The starting design is a 122-residue nanobody that sits against the helices and strands of a nuclear transport factor 2 family protein from Actinomycetes. All structures and binding outcomes here are computed predictions, not measurements.

Target: MTDRSAVEDLANRYSLAYDTADLDGIEAAFTEDATFSMKIAGNDPMSFGPRAAIMDLMRNSLSSQTDQRRHVNSNLIVEGTEDGVTRTKHYLTLLATEDGQISLLSAGLYSAEIVEEGGTLRFRKLHLDLDKAY

Starting nanobody, numbered sequentially along the chain: EVQLQASGGGFVQPGGSLRLSCAASGSTSSIRLLGWFRQAPGKEREFVSAITLGDDPTSYYADSVKGRFTISRDNSKNTVYLQMNSLRAEDTATYYCAPPGVGLKPTKDGYWGQGTQVTVSS

Backbone model:
Amino acid sequence: MTDRSAVEDLANRYSLAYDTADLDGIEAAFTEDATFSMKIAGNDPMSFGPRAAIMDLMRNSLSSQTDQRRHVNSNLIVEGTEDGVTRTKHYLTLLATEDGQISLLSAGLYSAEIVEEGGTLRFRKLHLDLDKAY
Amino acid sequence: EVQLQASGGGFVQPGGSLRLSCAASGSTSSIRLLGWFRQAPGKEREFVSAITLGDDPTSYYADSVKGRFTISRDNSKNTVYLQMNSLRAEDTATYYCAPPGVGLKPTKDGYWGQGTQVTVSS
Repeated sequence: MTDRSAVEDLANRYSLAYDTADLDGIEAAFTEDATFSMKIAGNDPMSFGPRAAIMDLMRNSLSSQTDQRRHVNSNLIVEGTEDGVTRTKHYLTLLATEDGQISLLSAGLYSAEIVEEGGTLRFRKLHLDLDKAY
Repeated sequence: EVQLQASGGGFVQPGGSLRLSCAASGSTSSIRLLGWFRQAPGKEREFVSAITLGDDPTSYYADSVKGRFTISRDNSKNTVYLQMNSLRAEDTATYYCAPPGVGLKPTKDGYWGQGTQVTVSS
């Protein structure tokens, strides 16, 4: 039932909001009860939630960044929808521009649970396996 | 801008306890999530614990410290505490306070400071 294009658009809108420091856009990508979790290169995973705590994490990151980030999403797989929850995977290629130089900061795998609220798709869970800390 | 100072480390035997303090000064109103990281010699910095500083605090812990460490805060003193109980040799590290970011590392080098040394040894 869930449209692949709408799923792809959610992931891209979240990444664009982050890359443009659009806190309202980031917040709108998550349900109120959402979790965001990360696992970095063999370290224990860690999970933040609900959405208010996710936004505290995002504010910390955005306020301290000195570069322009590009979260490039690719390789989307829609695994299926069960009980109104759509499960997906997609790759992250993370680029940064600073002082005229473009660098590859990291790469990773997003795993998500997506639900519809009021006609809009939102993440209920977003998990990021990062290959490298940055 | 914002200065974070960690203190309270020391030498302790296995099974012992220590309480770390992270005092924040400067433009602290923008920090809504503050926590602890640690680094043992030859290892990467790793996340330990964090707490939200809003009206309803929520605490987060790495799996390796759950049940042994408790994070708390006193917003009137702009201070976050880490109570470390049942300490083990593998808890030996320099402990740093910093606001966590995406990627689990803070993205601003200035927050790391000098940290406070915790040594757990017989």

In CDR3, Val102 nestles among the target's Met38, Leu57, Met58 and Ser61, with Leu104 against the target's Met38, Ile40 and Met46. Leu33 of CDR1 and framework Tyr60 meet the target's Phe48, while the backbones of Leu33 and Pro100 hydrogen-bond to its Asn60. This is the first working design.

What affinity change is expected from Pro100Trp + Val102Leu + Gly103Tyr, which replaces that proline and valine along with a CDR3 glycine that only grazes the target?

None to speak of, so the working design stays. Trp100 covers the target's Met38, Met46, Phe48 and Leu57, Leu102 additionally reaches its Tyr18 and Phe36, and Tyr103 meets its Arg69 and Tyr134. However, the pose shifts, and Leu33 and Tyr60 lose their hydrogen bonds, so gains and losses may cancel.

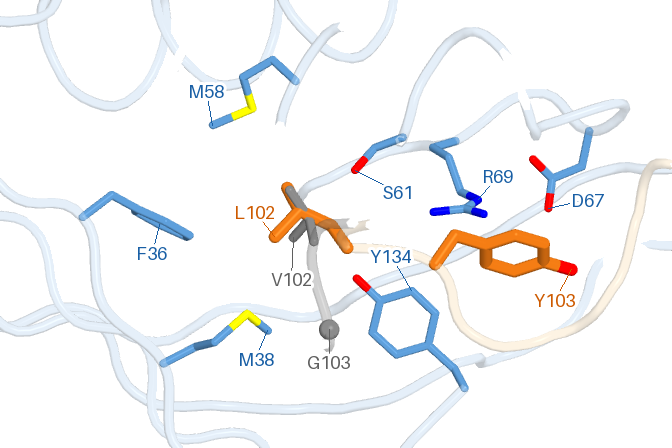
Val102Leu and Gly103Tyr near the target's Phe36, Met38, Arg69 and Tyr134, with old side chains gray, new ones orange and target residues blue. In every panel, a dashed line is a polar contact in that particular model; a bond that most other predictions lack is treated as absent in the text.

How is binding predicted to shift with Leu33Ser, where the CDR1 leucine rests on the target's Phe48, Asp56 and Leu57?

Sharply downward, and the variant is dropped. It has no reliable pose from which to read contacts. A small, polar serine probably cannot cover this largely hydrophobic patch.

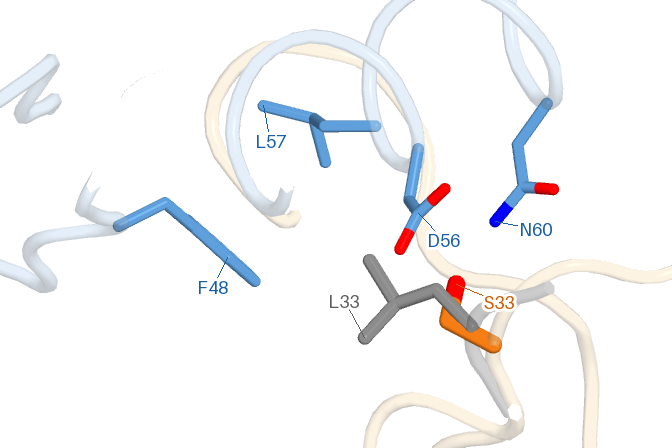
Leu33Ser overlaid on the earlier pose, with the target's Phe48, Asp56, Leu57 and Asn60.

Could Leu33Phe + Gly103Asp + Leu104Glu weaken the modelled interaction? It replaces the same leucine, the glycine skimming the target's Leu130 and Tyr134, and the leucine against its Met38, Ile40 and Met46.

Yes, it likely does, and it is set aside. Again the pose is uncertain. Acidic side chains would be costly to bury on this greasy surface, but the phenylalanine could also be responsible.

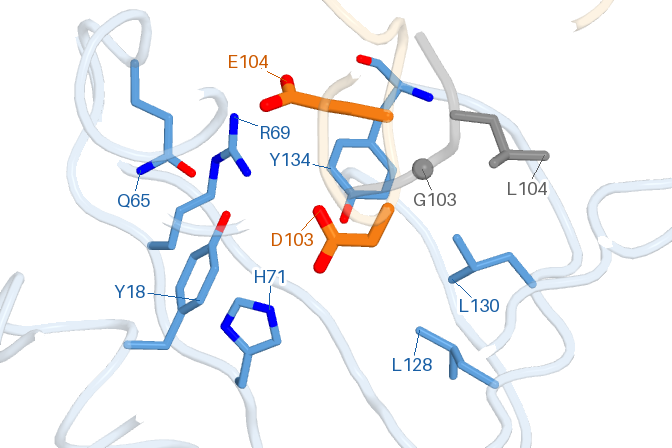
Leu104Glu and Gly103Asp overlaid on the earlier pose, near the target's Arg69, His71, Leu130 and Tyr134.

Suppose only predicted improvements are worth making. Does Lys108His qualify, at a CDR3 lysine that just brushes the target's Ser64?

It qualifies: predicted binding rises, and this becomes the working design. His108 makes no lasting target contact. Elsewhere, the binder's Phe47 and Ala50 gain contact with the target's Phe48, and its Ala62 with the target's Asp44, while Val102 eases off the target's Ser61. The benefit may be indirect, through how the nanobody settles.

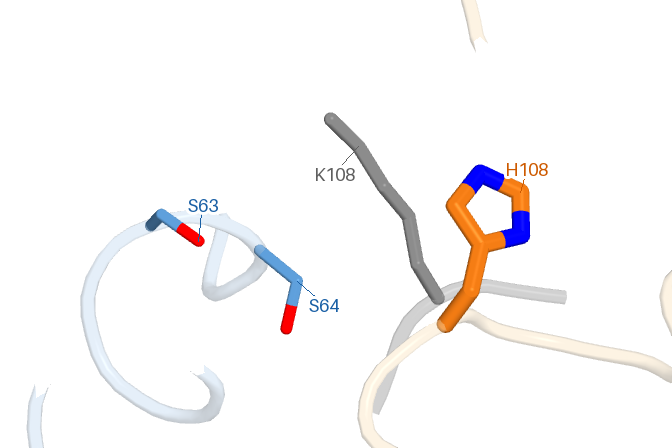
Lys108His beside the target's Ser63 and Ser64.

Should Thr107Ser be avoided, given that this CDR3 threonine now leans on the target's Asn60 and hydrogen-bonds through its backbone to the target's Ser64?

Yes, predicted binding drops, so threonine stays. Ser107 still hydrogen-bonds to the target's Ser64, but the Asn60 contact goes, as do the contacts just gained by Phe47, Ala50 and Ala62. The missing methyl group may have helped set the loop's shape.

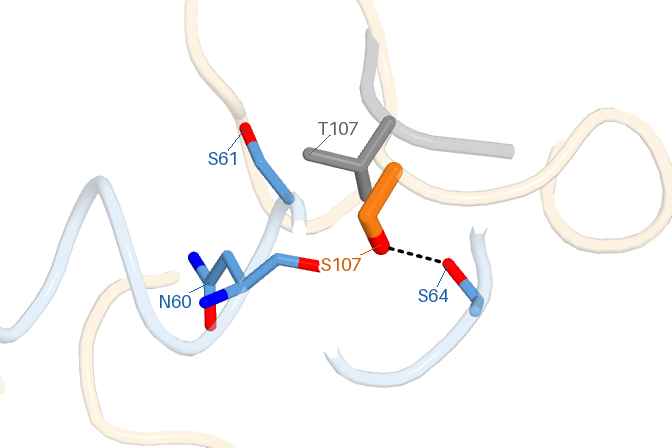
Thr107Ser with the target's Asn60, Ser61 and Ser64.

Would Lys105Ala, which trims a CDR3 lysine lying against the target's Ala133 and Tyr134, be expected to bind better or worse than the working design?

Better, and it is carried forward alongside His108. Ala105 only skims the target's Ser64 and Tyr134. The binder's Pro99 gains contact with the target's Asn60, while Val102 and Leu104 give up some packing. The contacts do not clearly explain the gain, though a shorter side chain may let the loop settle more easily.

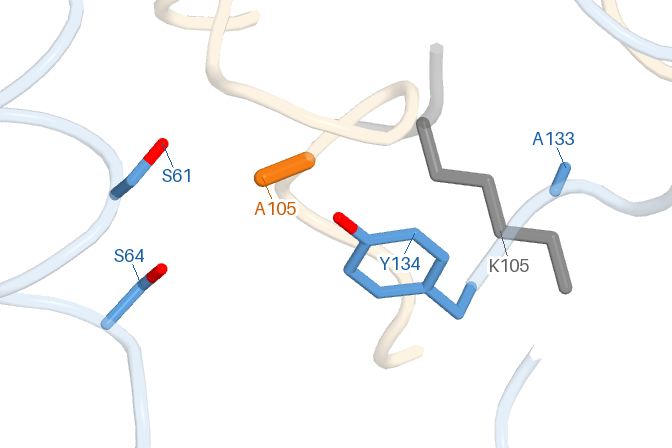
Lys105Ala near the target's Ser64, Ala133 and Tyr134.

What is the expected effect of Val102Lys, at the CDR3 valine enclosed by the target's Phe36, Met38, Leu57 and Met58?

A large decrease in predicted affinity, so valine stays. Lys102 reaches the target's Tyr18 and hydrogen-bonds to its His71, but the pose shifts and Leu33 leaves the target's Asp56 and Leu57. New hydrogen bonds probably cannot repay burying a long, charged side chain in this hydrophobic pocket.

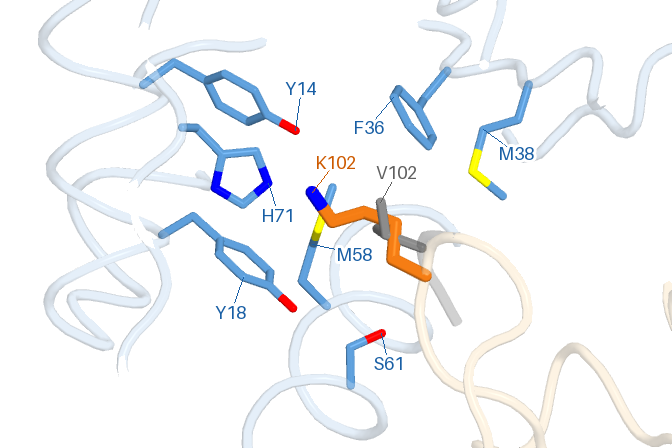
Val102Lys among the target's Tyr18, Phe36, Met38, Met58 and His71.

Does computed binding move with Thr52Ile + Pro100Trp + Gly101Asn? Thr52 in CDR2 grazes the target's Ala53 and Asp56, Pro100 bonds to its Asn60, and Gly101 hovers near its Leu57 and Ser61.

It moves far downward, and none of these is kept. Ile52 and Trp100 both press on the target's Phe48, and Asn101 hydrogen-bonds to its Ser64. The pose shifts, taking the binder's Phe47 and Tyr60 off Phe48 and breaking Leu33's hydrogen bond. Crowding is plausible, and both Trp100 variants change the pose, but neither isolates the tryptophan.

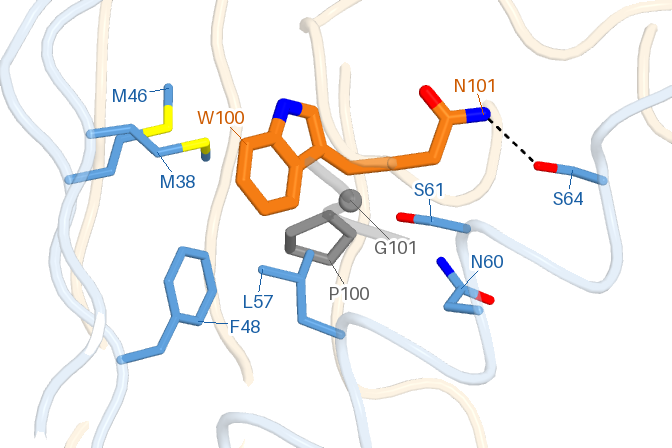
Pro100Trp and Gly101Asn with the target's Met46, Phe48, Asn60 and Ser64.

Could Thr107Ile weaken the predicted interaction, now that this threonine makes only glancing contact with the target's Tyr134?

Yes, greatly, and it is discarded. Ile107 merely skirts the target's polar Ser61, Ser64 and Gln65. The binder's Arg32 gains a salt bridge to the target's Asp56 but nears its like-charged Arg59, and Phe47 and Pro99 lose their hold on the target's Phe48 and Asn60. Position 107 seems to act more through loop shape than direct contact.

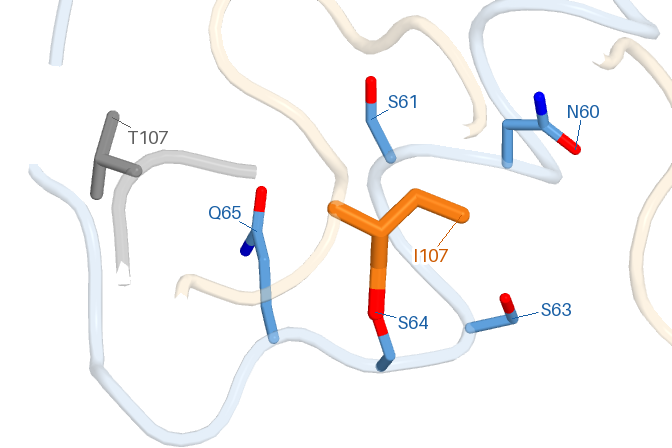
Thr107Ile near the target's Ser61, Ser64 and Gln65, with the earlier binder overlaid on the new pose.

Does Gly103Ala + Leu104Met + His108Gln count as a predicted improvement? Gly103 now shares a backbone hydrogen bond with the target's Tyr134, Leu104 lies on its Ile40 and Met46, and His108 brushes its Ser64 and Thr66.

It does not: predicted binding falls steeply, and the working design stands. Ala103 touches the target's Tyr134 without the backbone bond, Met104 leaves the leucine's patch, and Gln108 stays peripheral. The binder's Phe47 also loses the target's Phe48. The loop may need glycine's flexibility at 103, though the three effects cannot be separated.

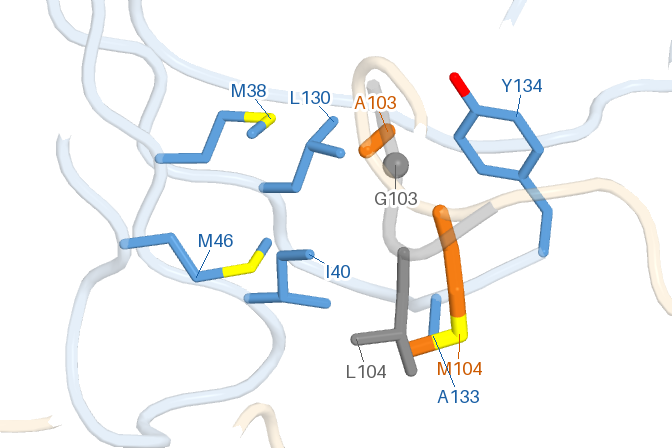
Leu104Met and Gly103Ala near the target's Ile40, Met46 and Tyr134.

Is Gly101Lys + Leu104Gly + Thr107Pro one to avoid? Gly101 lightly touches the target's Leu57 and Ser61, Leu104 rests on its Ile40 and Met46, and Thr107 grazes its Tyr134.

No, it boosts predicted binding, and all three substitutions join the working design. Lys101 lies along the target's Asn60 and Ser61, and Val102 regains contact with that serine. Gly104 hardly reaches the target, and Pro107 has no consistent contact. Glycine and proline may favor a loop shape that fits, but no single substitution can be credited.

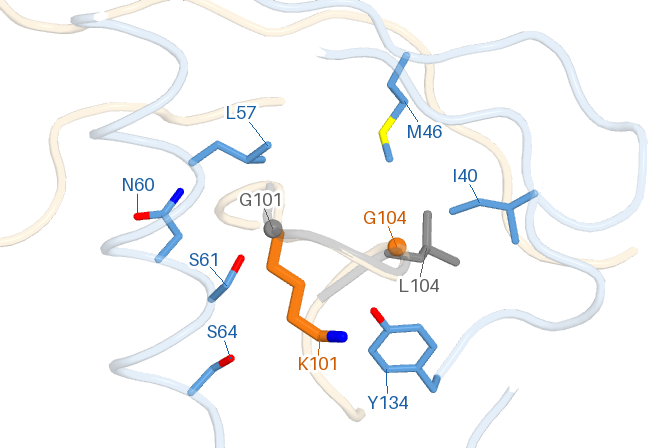
Gly101Lys and Leu104Gly with the target's Ile40, Met46, Asn60 and Ser61.

Would Pro99Phe, at the CDR3 proline resting against the target's Asn60, be predicted to bind better or worse than the working design?

Much worse, so proline stays. Phe99 scarcely meets that asparagine, while Pro100 loses the target's Phe48 and Lys101 loses its Asn60. Proline's rigid backbone probably holds these neighbors in place.

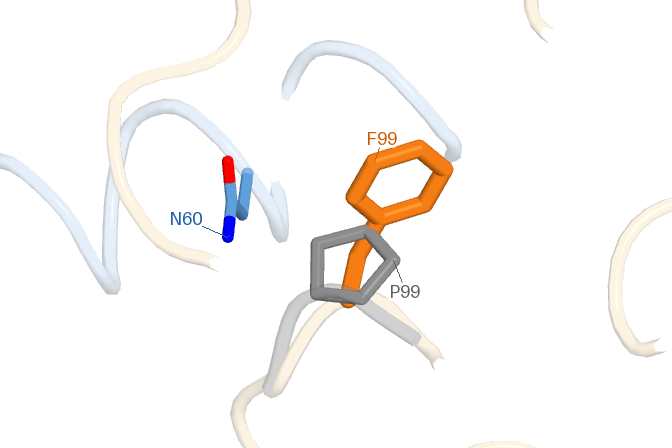
Pro99Phe beside the target's Asn60.

What affinity change is expected for Val102Tyr, where the valine contacts the target's Phe36, Met38, Leu57, Met58 and Ser61?

A decrease, and it is not kept. Tyr102 extends to the target's Tyr18, His71 and Leu128 and hydrogen-bonds to its Tyr110, but gives up its Leu57 and Met58. The binder's Ser64 also loses a backbone bond to the target's Asp44. As with lysine, reaching deeper seems a poor trade for a snug aliphatic fit at the pocket's mouth.

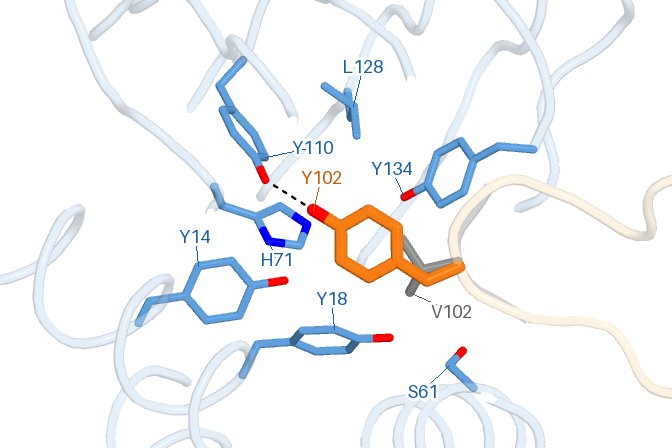
Val102Tyr among the target's Tyr18, His71, Tyr110 and Leu128.

How does predicted binding shift, if at all, with Thr58Ser, at a CDR2 threonine that just reaches the target's Gly49?

It stays about the same, and the working design is unchanged. Ser58 lightly touches the target's Gly49 and Pro50. At the rim of the interface, the methyl group appears to matter little.

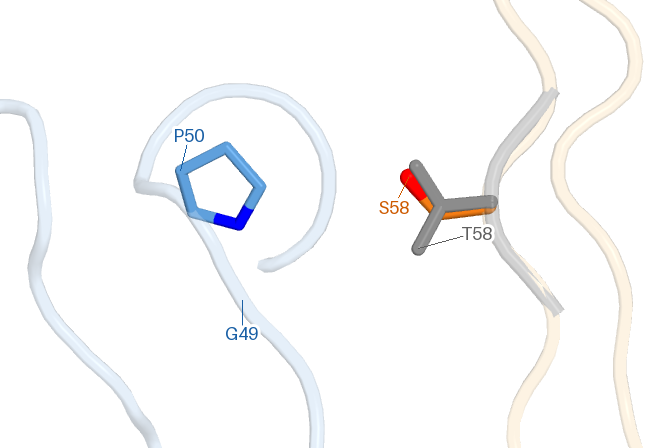
Thr58Ser beside the target's Gly49 and Pro50.

Could Thr52Ala weaken the modelled interaction, when this CDR2 threonine only skims the target's Ala53 and Asp56?

Yes, it likely does, so threonine is retained. Ala52 has no persistent target contact, and Lys101 slips off the target's Asn60 while Arg32 gains a backbone bond to it. Threonine may support the neighboring loops, but the contacts leave the reason unclear.

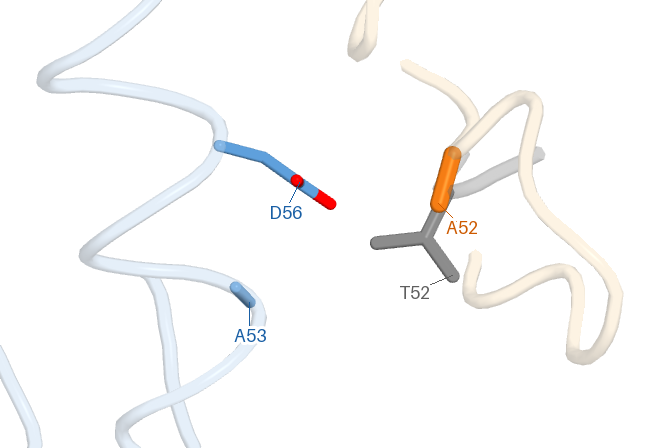
Thr52Ala near the target's Ala53 and Asp56.

Does Pro100Asp make the cut on predicted binding? This CDR3 proline now lies against the target's Phe48 as well as bonding through its backbone to the target's Asn60.

It does not: predicted binding falls sharply, and proline stays. No dependable pose emerges. Aspartate would loosen the backbone and put a negative charge beside an aromatic ring, either of which could explain the loss.

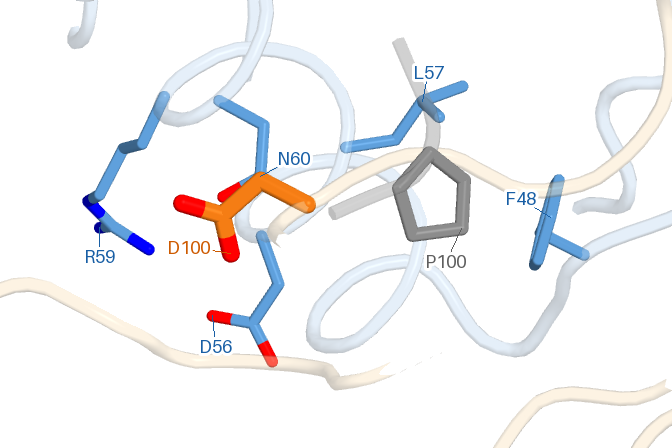
Pro100Asp overlaid on the earlier pose, with the target's Phe48, Asp56, Leu57 and Asn60.

Should Arg32Tyr + Thr52Ser + Lys101Arg be avoided? Arg32 in CDR1 lies against the target's Asp56, Thr52 grazes its Ala53 and Asp56, and Lys101 runs along its Asn60 and Ser61.

Yes, predicted binding drops heavily, and the set is rejected. Tyr32 sits against the target's Arg59 and Asn60, and Ser52 remains marginal. Arg101 hydrogen-bonds to the target's Ser64 but leaves its Asn60, as does Pro99. Losing that packing, or the positive charge beside the target's Asp56, may contribute, though no one substitution can be blamed.

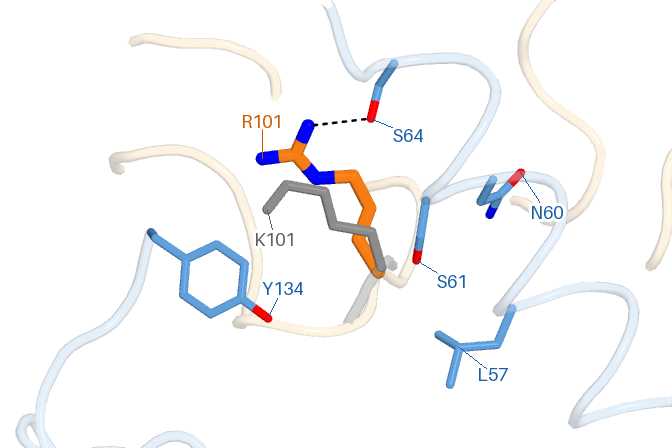
Lys101Arg with the target's Asn60, Ser61 and Ser64.

Would Leu33Trp be expected to bind better or worse than the working design, whose leucine contacts the target's Phe48, Asp56 and Leu57 and bonds to its Asn60?

Far worse, so leucine stays. Trp33 hydrogen-bonds to the backbone of the target's Ala53 but loses its Leu57 and the Asn60 bond. Pro99 and Lys101 also leave that asparagine, and Val102 leaves the target's Phe36. Taken with the serine and phenylalanine variants, this suggests a site that suits a mid-sized aliphatic side chain.

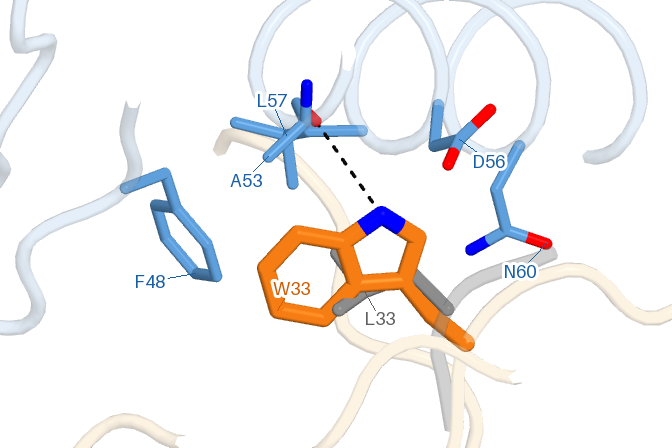
Leu33Trp with the target's Phe48, Ala53, Asp56, Leu57 and Asn60.

The best design overall carries Gly101Lys + Leu104Gly + Lys105Ala + Thr107Pro + Lys108His, all in CDR3. It is predicted to bind far better than the starting design, with a confidently modelled interface.

Final nanobody: EVQLQASGGGFVQPGGSLRLSCAASGSTSSIRLLGWFRQAPGKEREFVSAITLGDDPTSYYADSVKGRFTISRDNSKNTVYLQMNSLRAEDTATYYCAPPKVGGAPPHDGYWGQGTQVTVSS

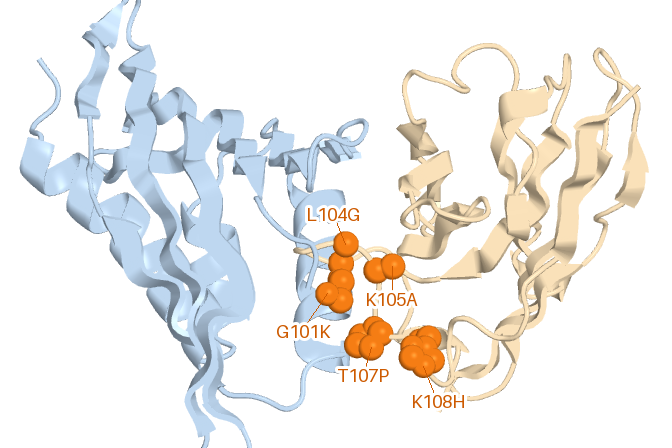
The whole final complex, with the target pale blue, the binder pale orange and side chains that differ from the start as orange spheres.

For this target, the predictions favor a compact hydrophobic center held by backbone hydrogen bonds. The binder's Val102 fits the pocket formed by the target's Phe36, Met38, Leu57 and Met58, and its Leu33 covers the target's Phe48 and Leu57. Framework aromatics Phe37, Phe47 and Tyr60 extend that cover across the target's Met46 and Phe48. Backbone bonds link the binder's Leu33 and Pro100 to the target's Asn60, Val102 to its Ser61, and Gly103 to its Tyr134. At the edge, the binder's Ser64 bonds to the target's Asp44, and Arg32 lies against its Asp56.

Around that center, the predictions favor rigid prolines at binder positions 99 and 100, threonine at 52, alanine over lysine at 105 and histidine over lysine at 108. Lys101, Gly104 and Pro107 are supported only as a set. They disfavor charge at 100 or 102, bulky aromatics at 33, 99 or 102, and serine at 33. Above all, they warn against new contacts that cost the binder its hold on the target's Phe48 and Asn60.